# Mutating a minibinder against a bacterial DUF2203 protein

An arginine projects from one helix of the target, a bacterial DUF2203 family protein, next to a nonpolar patch of valine, leucine and isoleucine. A 77-residue minibinder was modelled against this site. All structures and binding effects described here came from computation, not experiment.

Target sequence: MSNVFHINSRRTFSEDDARSLLPVVRRITDQAVRSSSEIQEQLRWVPKEEALYHRLTKQLESIIRTWASKISRLGCGPRGIWLVDFDAGNGWFSWRYGDDDLNFFTSNQISRGVASSAFEELLS

Starting binder: NSKPLTKEEVEENKEYIEFVFSFVKEMIENGEEGVEEDLENAFDLAMRTAGKNPELAKLVKKTAKQLYELIEEMKAQ

The two are predicted to dock like this:
Amino acid sequence: MSNVFHINSRRTFSEDDARSLLPVVRRITDQAVRSSSEIQEQLRWVPKEEALYHRLTKQLESIIRTWASKISRLGCGPRGIWLVDFDAGNGWFSWRYGDDDLNFFTSNQISRGVASSAFEELLS
Amino acid sequence: NSKPLTKEEVEENKEYIEFVFSFVKEMIENGEEGVEEDLENAFDLAMRTAGKNPELAKLVKKTAKQLYELIEEMKAQ
Repeated sequence: MSNVFHINSRRTFSEDDARSLLPVVRRITDQAVRSSSEIQEQLRWVPKEEALYHRLTKQLESIIRTWASKISRLGCGPRGIWLVDFDAGNGWFSWRYGDDDLNFFTSNQISRGVASSAFEELLS
Repeated sequence: NSKPLTKEEVEENKEYIEFVFSFVKEMIENGEEGVEEDLENAFDLAMRTAGKNPELAKLVKKTAKQLYELIEEMKAQ
């Protein structure tokens, strides 16, 4: 499986670049949130023993993988469900679904956000 | 600063610009609100990505003009 090699196209962003791209990131994420919420709602009513439960779970995973792929192709880092980093060189901007704006962190003041092992495994 | 892009870099930046605009186009076609501001932001990012390369700058301006026209067409429906 080699398609993982092409998901993470890292770019370095100025504040202006990150703010200019943020509306696209919000829209992509909003679509994924809505689709995953539909699947999660269906899963409430499906017994875990049913083949449908497995298919819906795989569909949910596919939504998340597609979201992460789009975020990576924009040059951003998908760091968790629904968490996005914009590398700025000496720091990064961070955004999670529901945030009003970017949050800036410097590398020498705070440890950079790292995706959980579970999230990284999901994306592999 | 004024270092010319390689042919590969021009193609990579072209693909990036087209990819960003593809999402704005989808927003417009879906009739979503606030698309003018989103297009303006995407245009600004795309122009910075094009830098001093005249071929990329022409692409950005042409694409943005087409999308502004699409917004007006959607308003007329």

Each step mutated the running best, initially the starting binder, and was compared with it. Residues belong to the binder unless marked as the target's.

## Step 1: F23→D/N41→S

F23, in helix 1, packed against target V24, I28 and K70; N41, in helix 2, met target S20. Computed binding went down sharply. S41 kept its contact, but D23 reached only target I28, and a carboxylate probably suited this nonpolar patch poorly.

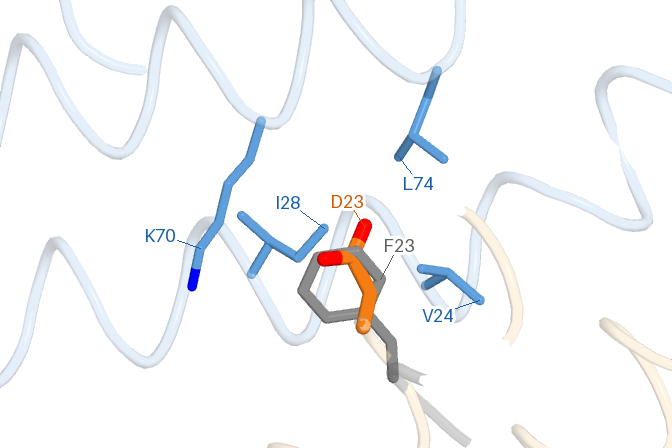
F23→D near target V24, I28, K70 and L74, with the old side chain gray, the new one orange and target residues blue. Only one of the repeated predictions is pictured each time, with dashes for its possible hydrogen bonds; the text counts only contacts that most of the models share.

## Step 2: Y16→N/T49→N

Y16, in helix 1, lay against target R11 and L74 and hydrogen-bonded to the latter's backbone. T49, in helix 2, grazed target R11. The variant badly underperformed in silico and could not be placed reliably. Losing the large side chain at 16 may have removed an anchor.

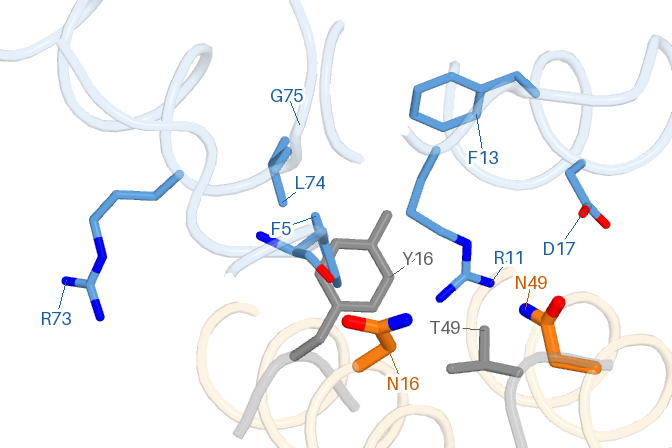
Y16→N/T49→N near target F5, R11 and L74.

## Step 3: D38→F/L45→Q

In helix 2, D38 brushed target P23, while L45 rested on target D17 and L21. The modelled interface deteriorated severely, leaving no dependable pose. Glutamine may have been too polar beside target L21, though either mutation could have been responsible.

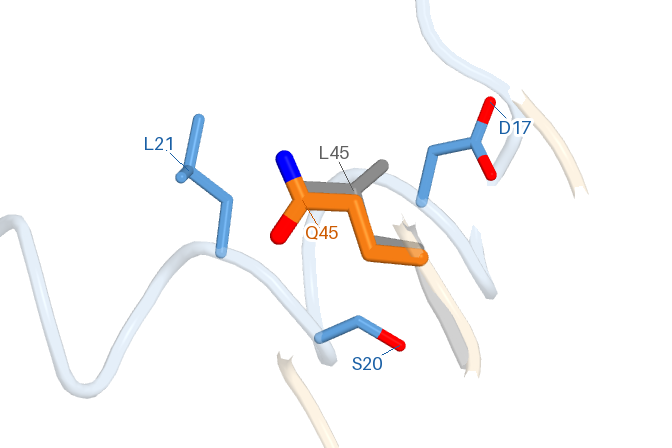
L45→Q, laid onto the earlier pose, near target D17, S20 and L21.

## Step 4: E32→V/A42→P

Loop residue E32 formed a salt bridge with target R27, and A42 lightly touched target S20. The modelled interaction got much weaker, and the binder's placement became uncertain. Valine cannot form that bridge, and proline may have distorted helix 2.

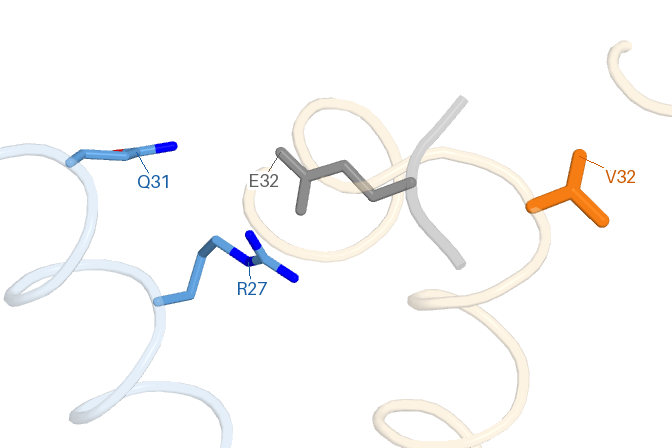
E32→V, laid onto the earlier pose, near target R27 and Q31.

## Step 5: N13→D/E33→F

N13, in helix 1, skimmed target R11, and loop residue E33 skimmed target R27. Computed binding went down. Yet D13 formed salt bridges with target R10 and R11, and the F33 backbone hydrogen-bonded to target R27, so the contacts did not explain the decline.

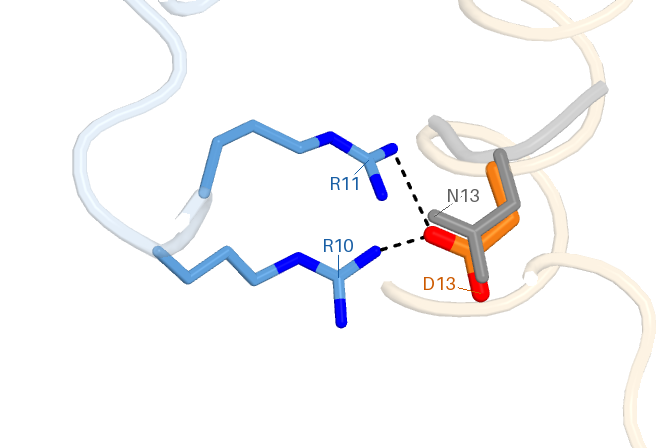
N13→D near target R10 and R11.

## Step 6: N41→S/T49→I

N41 sat against target S20, with T49 on the fringe of target R11. In silico, the variant performed about as well as the running best. S41 touched target S20 and P23, while I49 found no lasting partner. Serine's acceptance here suggested that F23→D had done the damage in step 1.

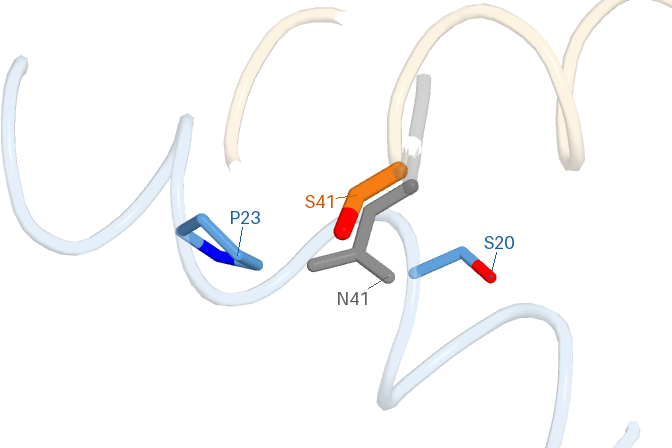
N41→S near target S20 and P23.

## Step 7: F23→Y/A42→G

F23 covered target V24, I28 and K70, whereas A42 hardly reached target S20. The modelled interaction got weaker. Y23 kept those partners and added target L74, but G42 lost touch and V20 left target L21. A hydroxyl in a nonpolar patch, or a helix loosened by glycine, could have accounted for it.

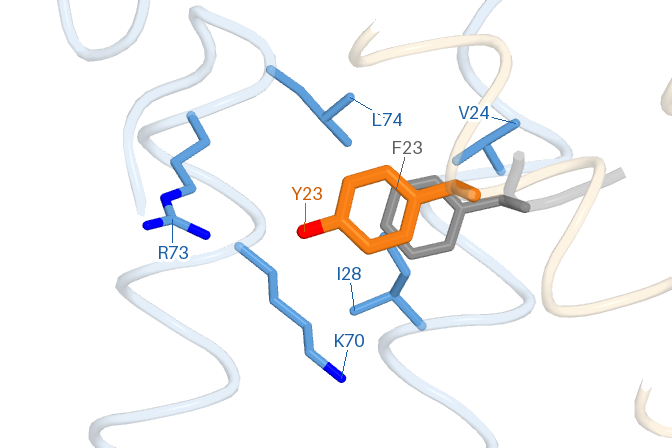
F23→Y near target V24, I28, K70 and L74.

## Step 8: Y16→L/F19→M

Y16 contacted target R11 and L74, and its helix 1 neighbour F19 contacted target R73 and L74. Computed binding barely moved. L16 kept the packing without the hydrogen bond, and M19 held only target R73. The binder shifted, and new contacts, including a salt bridge from E26 to target K70, perhaps offset the losses.

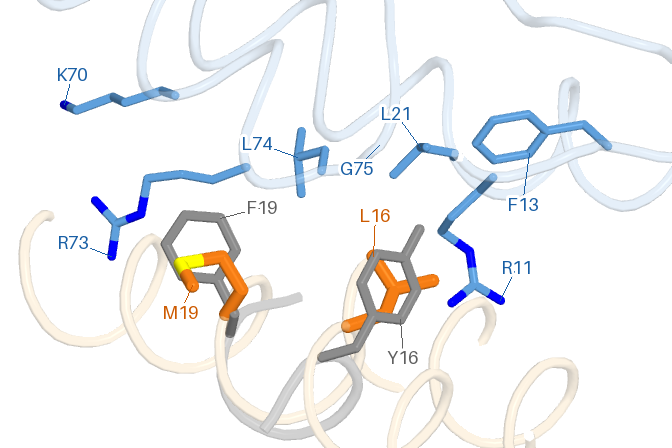
Y16→L/F19→M near target R11, R73 and L74.

## Step 9: F23→Y/D38→S

F23 leaned on target V24, I28 and K70; D38 just reached target P23. The modelled interface deteriorated greatly, with no trustworthy pose. This second setback involving Y23 cast suspicion on its hydroxyl, although it was never tested alone.

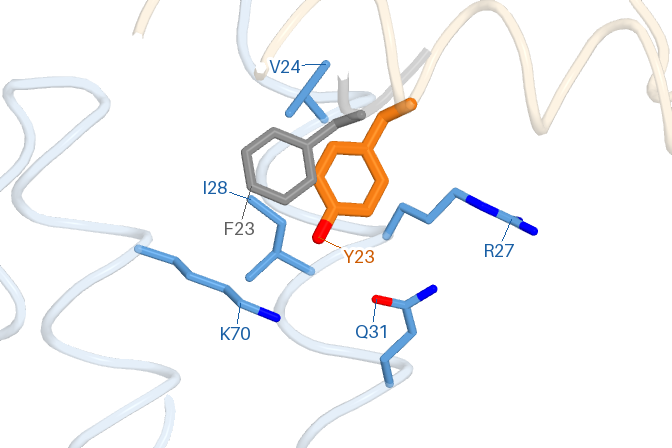
F23→Y near target V24, I28 and K70.

## Step 10: E12→A/M27→F

In helix 1, E12 had no consistent partner, and M27 lay against target R27. Computed binding went up substantially, making this the running best. F27 spread across target V24, R27 and I28, and A12 met target H6. E9 also gained target V4, while N13 hydrogen-bonded to the backbone of target N3 and F5. The ring probably covered the patch more fully, and alanine may have let the target's N-terminal segment approach.

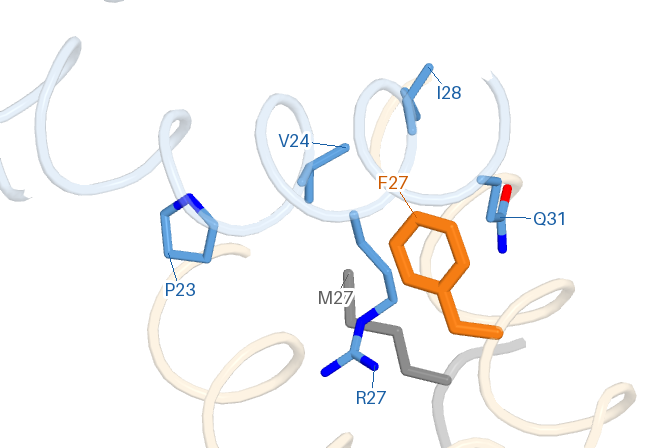
M27→F near target V24, R27 and I28.

## Step 11: F19→Y/D38→I

F19 now touched target I7, R73 and L74, and D38 formed a salt bridge with target R27. The variant outperformed the running best in silico and replaced it. Y19 kept the same partners, while I38 packed against target P23 and R27. Nonpolar contact may have been worth more than an exposed ion pair, though neither mutation was isolated.

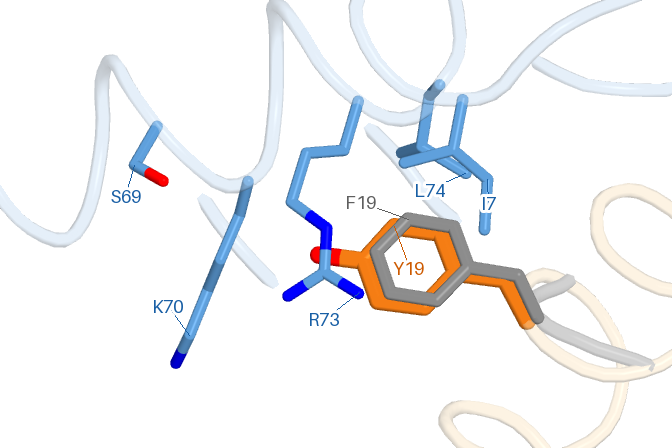
F19→Y near target I7, R73 and L74.

## Step 12: E9→Y/R48→E

E9, in helix 1, touched target V4. R48, in helix 2, hydrogen-bonded to target S20 and the target D16 backbone, and formed a salt bridge with target D17. The modelled interaction stayed about as strong, and the running best stood. Y9 lost contact, E48 put a like charge beside target D17, and T49 gained a hydrogen bond to target R11. The R48 network apparently mattered less than its appearance suggested.

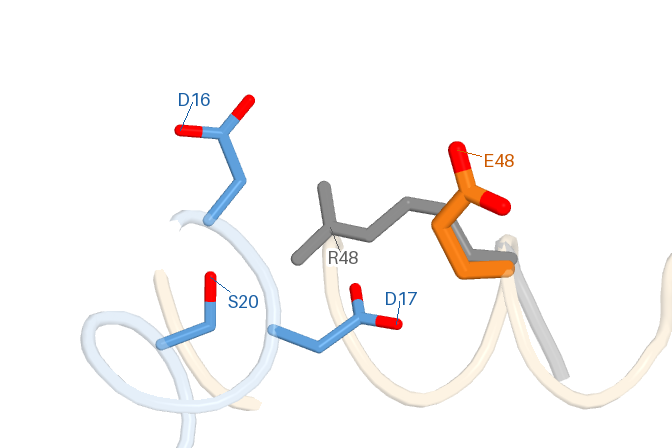
R48→E near target D16, D17 and S20.

## Step 13: E15→L/L45→R

E15, in helix 1, grazed target I7, and L45 lay on target D17 and L21. Computed binding went down steeply. L15 remained peripheral. R45 formed a salt bridge with target D17 but approached the positive target R11, to which Y16 lost a hydrogen bond. Repulsion, and a charge beside target L21, likely outweighed the bridge.

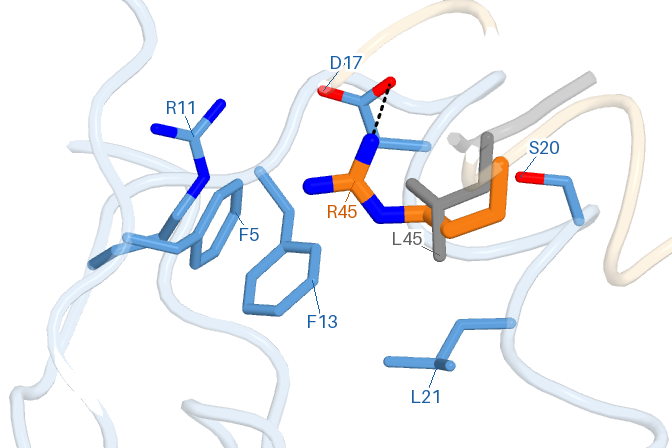
L45→R near target R11, D17 and L21.

## Step 14: E26→Q/T49→Y

E26, in helix 1, brushed target Q31, and T49 now rested on target F5. The modelled interface held roughly level, so neither mutation was kept. Q26 stayed marginal. Y49 reached target N3, F5 and R11, hydrogen-bonding to the arginine, but Y16 lost its hold on that residue, seemingly an even trade.

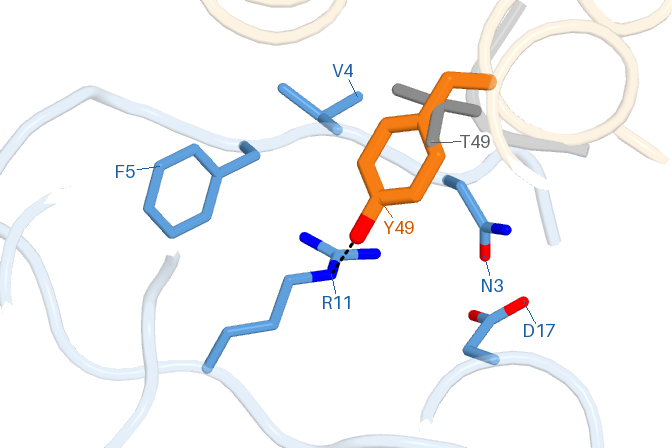
T49→Y near target N3, F5 and R11.

## Step 15: L5→F/Y19→I

Loop residue L5 skimmed target S2 and V4; Y19 lay against target I7, R73 and L74. Computed binding was essentially unchanged, as was the running best. F5 made no lasting contact and I19 retained only target R73. Added contacts from F23 to target R73 and F27 to target I28 may have compensated.

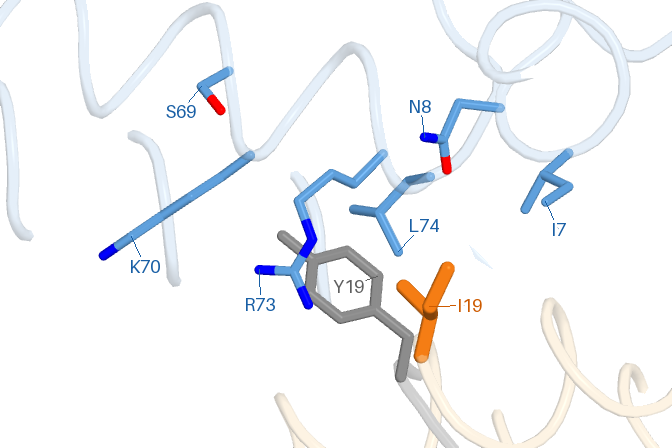
Y19→I near target I7, R73 and L74.

## Step 16: D44→S/L45→Y

In helix 2, D44 scarcely met target S20, while L45 covered target D17 and L21. The variant roughly matched the running best in silico and was set aside. S44 lost contact; Y45 kept both partners and added target F13. Unlike glutamine or arginine, the ring probably preserved a broad nonpolar surface.

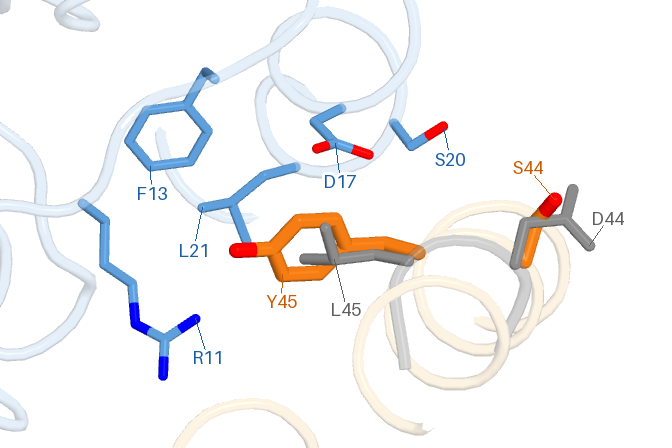
L45→Y/D44→S near target F13, D17, S20 and L21.

## Step 17: N41→T/T49→E

N41 touched target S20 and P23, and T49 touched target F5. The modelled interaction changed little, and the running best remained. T41 hydrogen-bonded to the target S20 backbone, and E49 formed a salt bridge with target R11. Repulsion between E49 and target D17, plus lost contacts with the target's N-terminal segment, may have cancelled these gains.

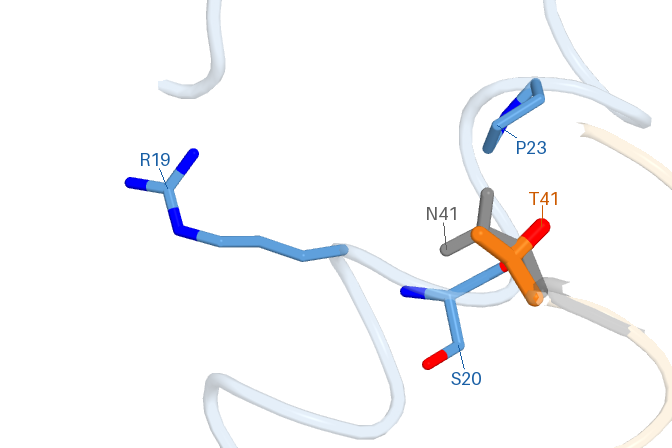
N41→T near target R19, S20 and P23.

## The resulting design

The overall best came from step 11 and carried E12→A/F19→Y/M27→F/D38→I. Its computed binding was far stronger than the starting binder's, and its interface was predicted with confidence.

Final binder: NSKPLTKEEVEANKEYIEYVFSFVKEFIENGEEGVEEILENAFDLAMRTAGKNPELAKLVKKTAKQLYELIEEMKAQ

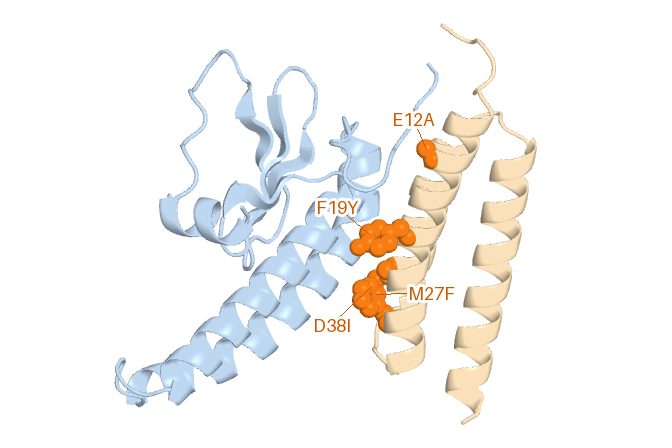
The final complex, with the target pale blue, the binder pale orange and side chains that differ from the start as orange spheres.

## What this target wants

The predictions favored nonpolar coverage of target V24, I28 and the stem of target R27, supplied by F23 and F27, with I38 alongside and E32 pairing with the arginine's charge. They also favored sizeable, largely nonpolar side chains at 16 (tyrosine or leucine, against target L74) and 45 (leucine or tyrosine, against target L21). A12 accompanied closer contact with the target's N-terminal segment. Positions 19, 41, 48 and 49 tolerated more variety.

Because mutations came in pairs, the warnings remain inferences. The models argued against aspartate or tyrosine at 23, asparagine at 16, glutamine or arginine at 45, and proline or glycine at 42. Adding salt bridges was not enough to raise computed binding.